# Redesigning a minibinder for the acetolactate synthase small subunit

The target was the small subunit of a bacterial acetolactate synthase.

Target sequence: MKYVISILMDDKIGALARITELFTSRGYNVDSICSGEAENVGTHRLTLVTGGDDQRINHILKLLKNIVYIFEVTLLKPDDSVSLELMLIKVKMNSENRARIIQLANAYEASIIEMNGKSASFRVVGSASLLDGMTDVFREFEIIELSRTGEAAIHK

Starting minibinder: GEAEVARELREEYERVLARAKGNRTVESVVAVQDPDDPERYQANLVIRNLDTGRIMRISETLRVPAQ

Structure prediction before any mutation:
Amino acid sequence: MKYVISILMDDKIGALARITELFTSRGYNVDSICSGEAENVGTHRLTLVTGGDDQRINHILKLLKNIVYIFEVTLLKPDDSVSLELMLIKVKMNSENRARIIQLANAYEASIIEMNGKSASFRVVGSASLLDGMTDVFREFEIIELSRTGEAAIHK
Amino acid sequence: GEAEVARELREEYERVLARAKGNRTVESVVAVQDPDDPERYQANLVIRNLDTGRIMRISETLRVPAQ
């Protein structure tokens, strides 16, 4: 089962790597960690996406709450949160596949960043599963470059 | 610089992974300096589990003080 954890913490060098170690050393399957400045100066918010079950998640939440530089730990429920991820994707393009690339990009509500005779680049924001689906579909065009942020999330 | 930040992050995460269970490695690290704030960097890492093929994506903002 997929869990999204919001961690509000002090802006401390090495904190993200330490949190990563906490999860990986205990065998948690972490899909992504996205962090940046939070609403108050000097604080950061991490959005961590991991798999597991309720018992494992409750255990790690307790461990996180005992860390001195962590101010808040929240398990975000799908119906109480907004969660999105950014993907930038560049594919090889030619005159024979241009129309199909544009048609598929529109189906995923992707926006054109740049397009020329040899390649097309898009930005798309959506759920992780939507981005996974777009990536799979776009493999037929030879993906030149792909960058994903992982999900960021806030409470409603 | 960007290359030094990326190298230091790779080393830090490789050290973390050496202590962790599983067969994971840092596949890529990219660090980009903010053009408007030279102490600020955006870093993106991809860590691959060599046994399962699964990846972990890490995206972080760093502040590296100037000397």

Every structure and outcome here was computed, so statements about binding describe the quality of a predicted interface and have not been tested in the laboratory.

## The third strand, the helix and the loops

Design 1 made the mutation S59R in the binder's third strand. The starting binder, which served as the baseline, had no reliable placement on the target, so S59 had no known partners. The mutation was predicted to impair binding and was dropped. The variant had no reliable placement either, leaving no contacts to explain the difference.

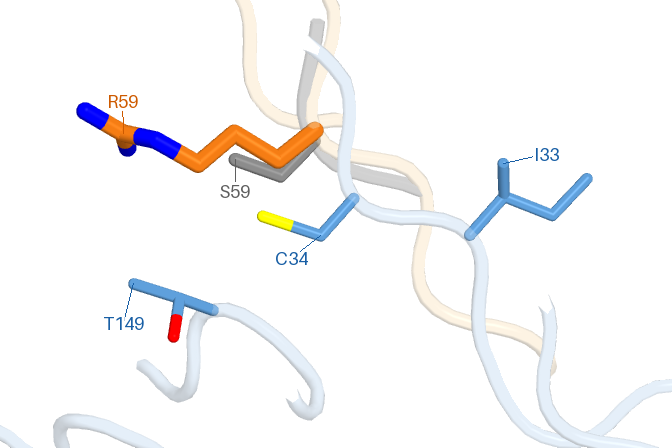
S59R near target I33, C34 and T149, with the old side chain in gray, the new one in orange and the target's residues in blue. Here and below, any dashes link polar atoms that lie close in one sampled model; the text counts only contacts that most of the models share.

Design 2 combined Y13K+A20K, in the binder's helix and the loop after it, where contacts were likewise undefined. Predicted affinity fell, and the pair was discarded. The model still could not dock the binder with confidence, and neither lysine could be singled out as the cause.

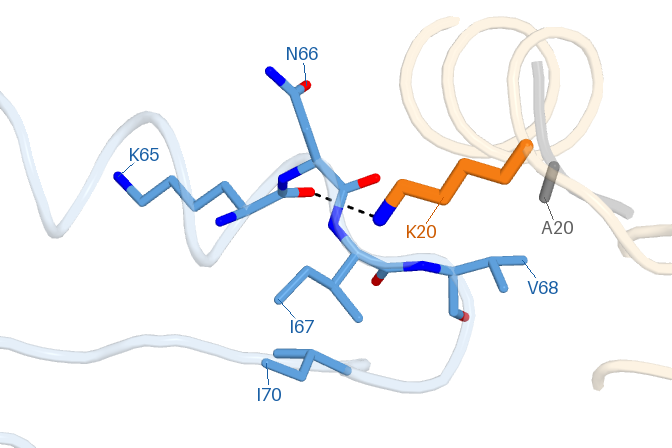
A20K near target K65, N66, I67, V68 and I70, with the old binder laid onto the new pose.

Design 3 introduced L50N in a binder loop, again at a residue with no established partner. The modelled interaction got much stronger, and this design became the baseline. The binder now had a defined pose, with its third strand paired against a target strand and its helix resting on a target helix. N50 itself made no lasting contact with the target, so the effect was probably indirect. Asparagine often suits turns, and it may have settled the loop leading into the third strand.

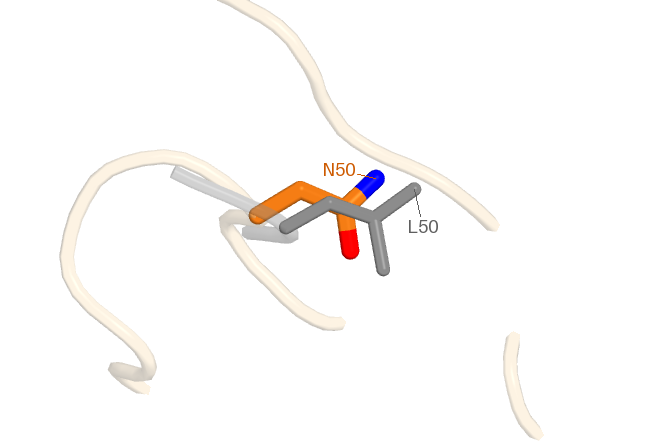
L50N, with no target residue close enough to be drawn.

## The paired strands and the facing helices

Design 4 tried T61P in the third strand, where the backbone of binder T61 was hydrogen-bonded to that of target S35. This was predicted to be very harmful and was not kept. The binder lost its defined pose. Proline has no amide hydrogen and restricts the backbone, so it probably disrupted the strand pairing.

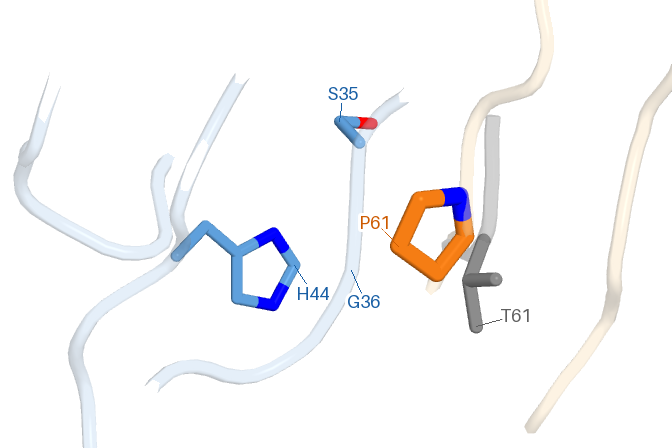
T61P near target S35, G36 and H44.

In design 5, E12S+M56F changed both the helix and the third strand. Binder E12 had rested against target A17, and binder M56 against target T20 and V30. Predicted affinity dropped sharply, so the baseline stood. No dependable pose remained. Serine may have been too short to reach A17, or a rigid ring may have fitted poorly where methionine could bend, but the design did not separate these possibilities.

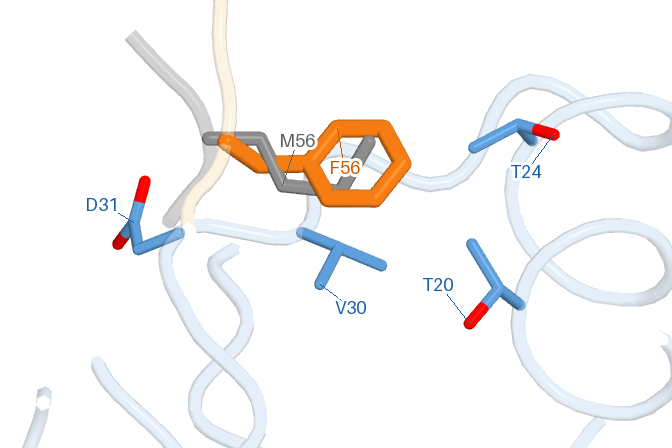
M56F near target T20, T24, V30 and D31.

Design 6 placed V16N in the binder's helix, at a valine that nestled against A17, T20 and E21 of the target's helix. The modelled interaction became far weaker, and valine was retained. The binder could no longer be placed with confidence. A polar amide between the helices would probably have had to shed water without finding good hydrogen-bond partners in return.

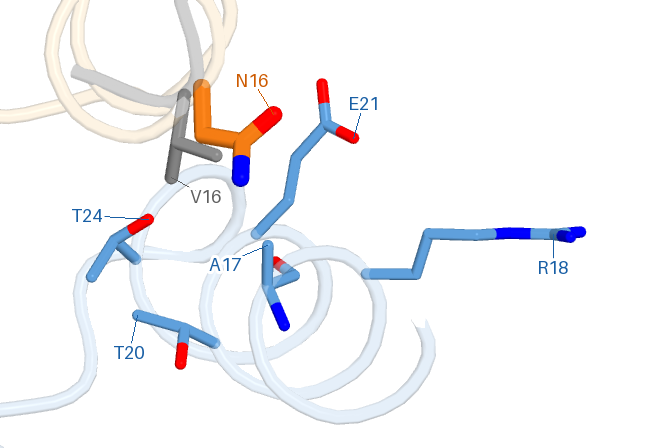
V16N near target A17, R18, T20, E21 and T24, with the variant laid onto the earlier design's pose.

Design 7 made E60M in the third strand, where the binder's glutamate lay against target L16. The mutation was predicted to improve binding greatly and joined L50N in the baseline. M60 also lay against L16, and binder Y13 gained a hydrogen bond to the backbone of target A17. The likely reason was that a flexible, nonpolar chain suited the leucine better than a charged group did. A contact can thus keep the same partner while its chemistry changes considerably.

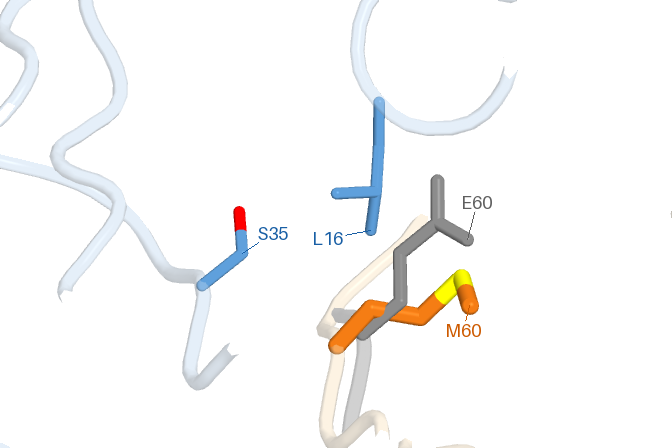
E60M near target L16 and S35.

Design 8 paired R40Y+S59Q. Binder R40, in the second strand, formed a salt bridge with target E37. Binder S59 made backbone hydrogen bonds with target I33 and S35 and touched target C34 and T149. Together the mutations were predicted to impair binding severely, and both were rejected. The pose became uncertain. Tyrosine could not supply the charge for the salt bridge, and glutamine may have crowded the site that serine occupied. Either change could have been responsible.

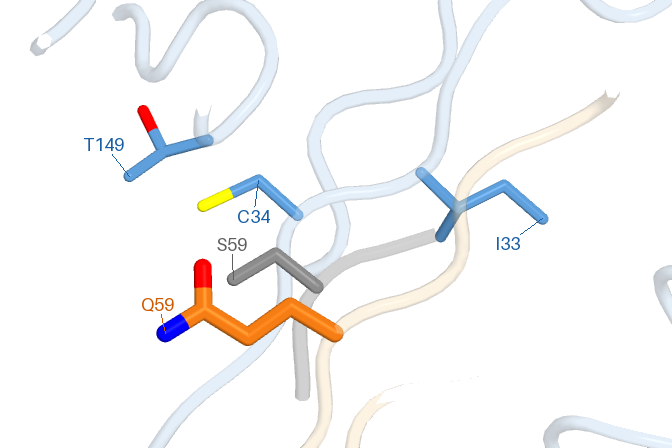
S59Q near target I33, C34 and T149.

Design 9 made two conservative mutations, V16I+I55L. Binder V16 contacted target A17, T20 and E21, while binder I55 only grazed target V30 and D31. Predicted affinity declined, and the baseline was unchanged. I16 kept A17 and E21 but lost T20, and the hydrogen bond from binder Y13 to target A17 disappeared. L55 remained as peripheral as I55. The larger residue at 16 may have nudged the helices out of alignment, though a contribution from I55L could not be excluded.

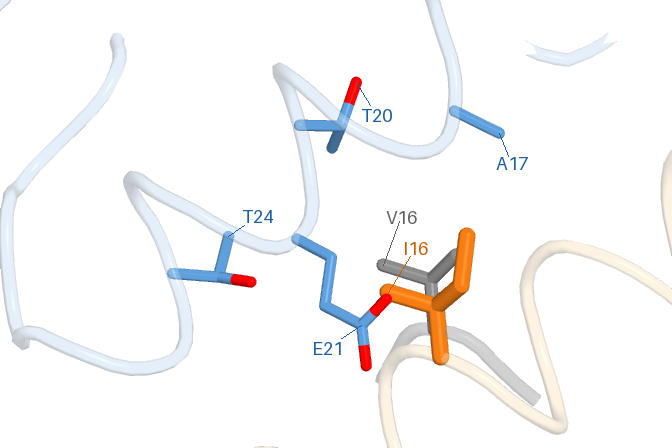
V16I near target A17, T20, E21 and T24.

Design 10 tested R57Y. Binder R57 paired through its backbone with target D31 and I33, and its side chain lay against target R148, bringing like charges close together. The modelled interaction weakened greatly, so arginine stayed. Y57 preserved the backbone bonds and the contact with R148 while removing the apparent repulsion, so these contacts did not explain the loss. Arginines can stack on one another, and nearby acidic residues such as target D31 may have made a positive charge welcome.

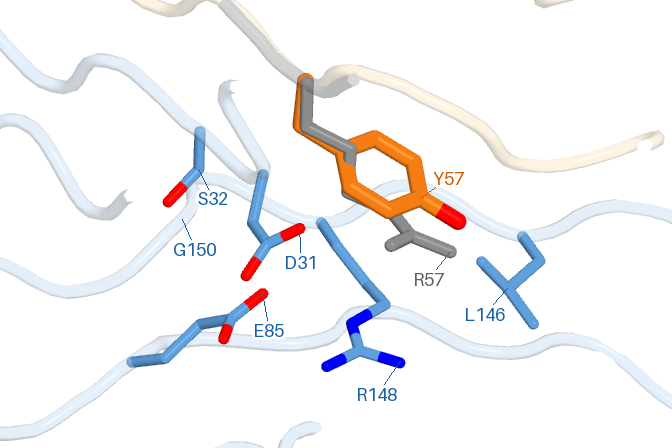
R57Y near target D31, S32, E85, L146, R148 and G150.

Design 11 combined R19Y+I58G. Binder R19, in the helix, lay along target E21 and formed a salt bridge with it, and binder I58 sat against target I33. The pair was predicted to be highly harmful and was set aside. The model no longer settled on a pose. Tyrosine removed a complementary charge, while glycine removed a nonpolar side chain and probably loosened the strand. Their separate costs were unknown.

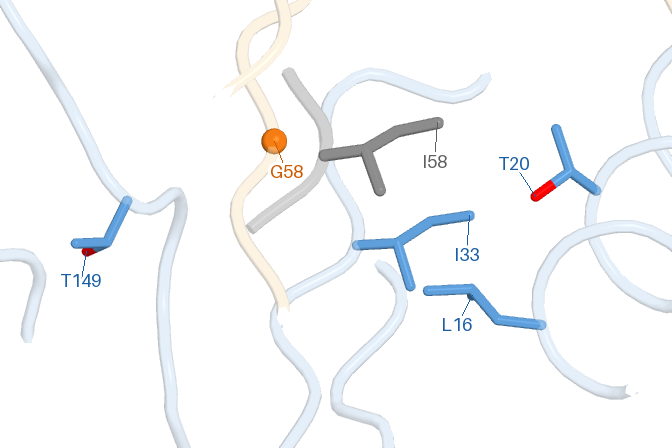
I58G near target L16, T20, I33 and T149, with the variant laid onto the earlier design's pose.

Design 12 revisited the binder methionine beside target L16 with M60L. Predicted affinity fell steeply, and M60 was kept. L60 still touched L16, but binder V16 lost its contact with target T20. Since both glutamate and leucine fared much worse than methionine, nonpolar character alone seemed insufficient. The site probably also favored the reach and flexibility of an unbranched chain.

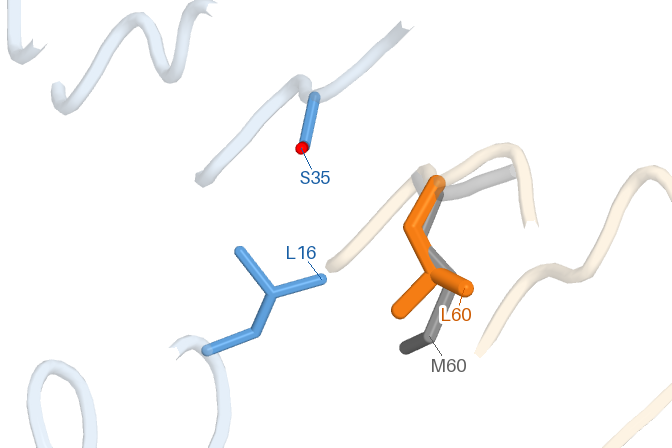
M60L near target L16 and S35.

## The rim and the strand register

Design 13 introduced A20L in the loop after the binder's helix, where the alanine touched target T24. The mutation was predicted to be harmless, but it offered no advantage and was not adopted. L20 reached target S25 as well as T24, and binder R24 came to rest against target T24. Meanwhile, binder V16 lost target A17 and T20. Gains at the rim appeared to be offset by losses between the helices.

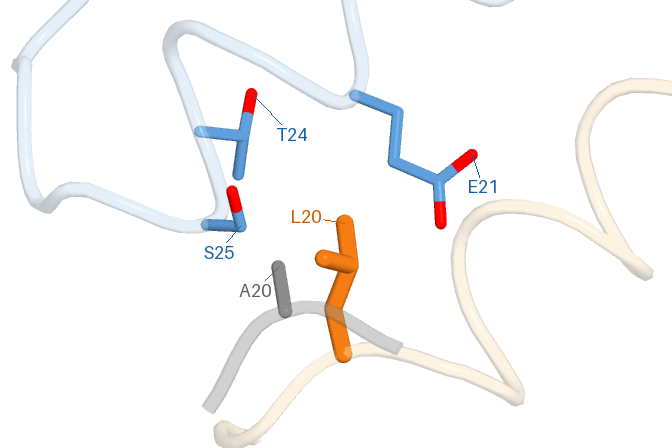
A20L near target E21, T24 and S25.

Design 14 made S59P, at the binder serine that was backbone-bonded to target I33 and S35 and lay beside target C34 and T149. The modelled interaction got much weaker, and the mutation was discarded. No reliable pose survived. As at position 61, proline probably broke the pairing, here in the middle of the shared strand edge. Arginine and glutamine had also appeared at position 59 in poorer designs, consistent with a preference for a small residue that leaves the backbone free to bond.

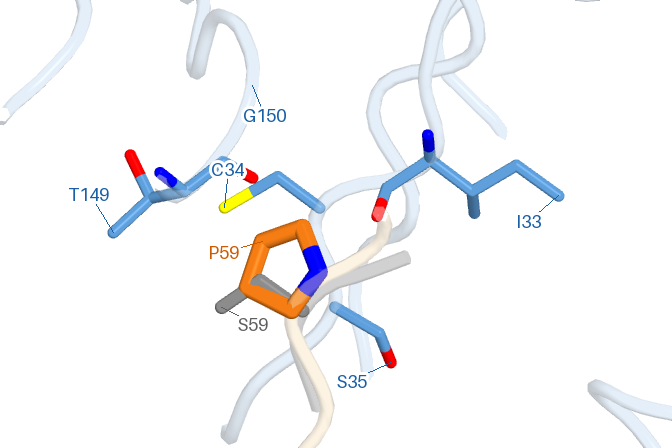
S59P near target I33, C34, S35, T149 and G150, with the variant laid onto the earlier design's pose.

Design 15 combined R24Y+I55V. Binder R24, in the first strand, only brushed target T24, Y28 and N29, and binder I55 was similarly marginal beside target V30 and D31. The pair was predicted to be helpful, and both mutations entered the baseline. Y24 just reached target T24, and V55 kept the same faint contacts as I55. Elsewhere, binder Y13 gained a contact with target L16 and binder K21 with target R26, while binder V16 lost target T20. The benefit may have come from a small shift in how the binder sat, and it could not be assigned to either mutation alone.

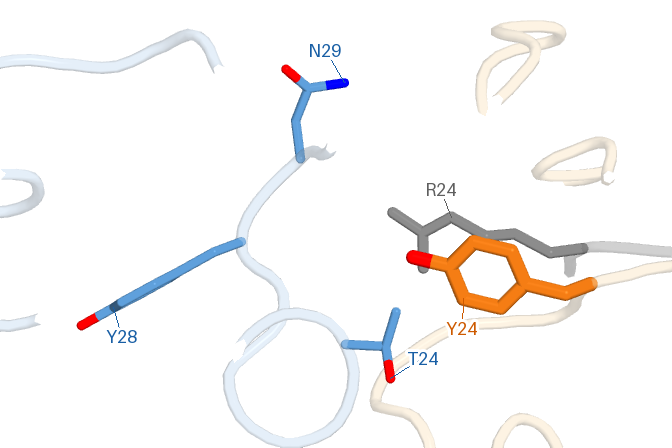
R24Y near target T24, Y28 and N29.

Design 16 made E2D near the start of the binder's helix, where the glutamate had no persistent contact with the target. Predicted affinity was essentially unchanged, and E2 was retained. D2 also stayed clear of the target, although binder V16 regained target T20. Swapping one acidic residue for another away from the interface probably left little to gain or lose.

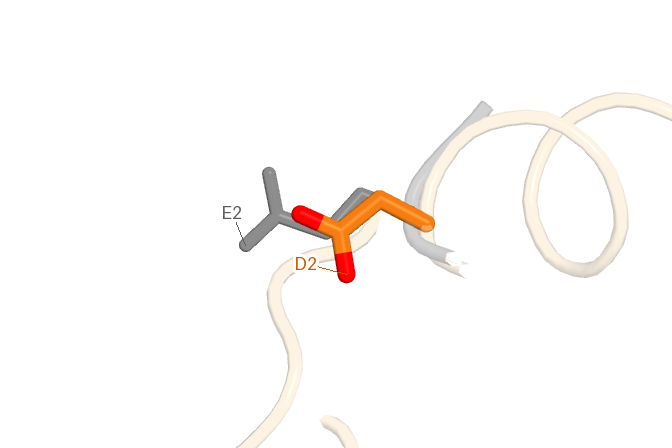
E2D, with no target residue near enough to be shown.

## The whole interface

The best binder was design 15, carrying R24Y+L50N+I55V+E60M. It had a confidently modelled interface and was predicted to bind far better than the starting sequence.

Final minibinder: GEAEVARELREEYERVLARAKGNYTVESVVAVQDPDDPERYQANLVIRNNDTGRVMRISMTLRVPAQ

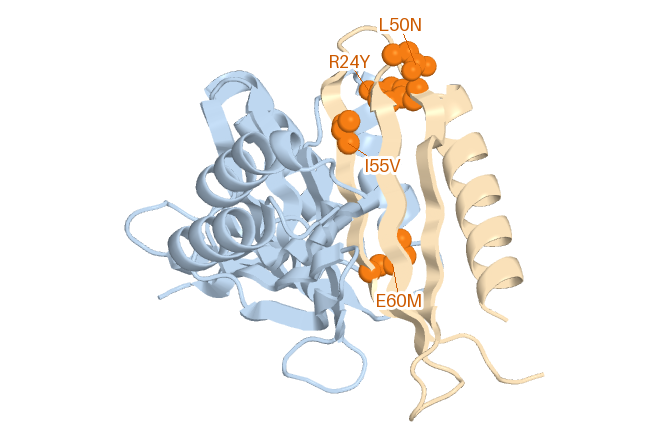
The final complex, with the target in pale blue, the binder in pale orange and the side chains that differ from the start as orange spheres.

The predictions favored a binder that extended the target's sheet. Binder R57, S59 and T61 paired through their backbones with target D31, I33 and S35, and proline was strongly disfavored at both 59 and 61. Serine was the best residue tried at 59. Arginine was much preferred to tyrosine at 57, despite its closeness to target R148.

Beside the paired strands, the models favored closely fitted nonpolar side chains. Binder M56 covered target T20 and V30, binder I58 covered target L16 and I33, and position 60 needed methionine rather than glutamate or leucine against target L16. In the binder's helix, the aromatic Y13 lay over target L16, A17 and T20 and hydrogen-bonded to the A17 backbone. The compact V16 met target A17 and E21, at a site where polar asparagine was strongly disfavored.

Around this core, binder R19, R40 and R54 formed salt bridges with target E21, E37 and D31, respectively, although none was tested alone. At the rim, binder E12 touched target A17, binder K21 bonded to the backbone of target T24, and binder position 20 tolerated alanine or leucine. The predictions also favored N50, and Y24 together with V55, although these residues had little or no contact with the target. Overall, they favored keeping the strand edge free to pair and matching side-chain shape as well as polarity, and they argued against judging a mutation by its direct contacts alone.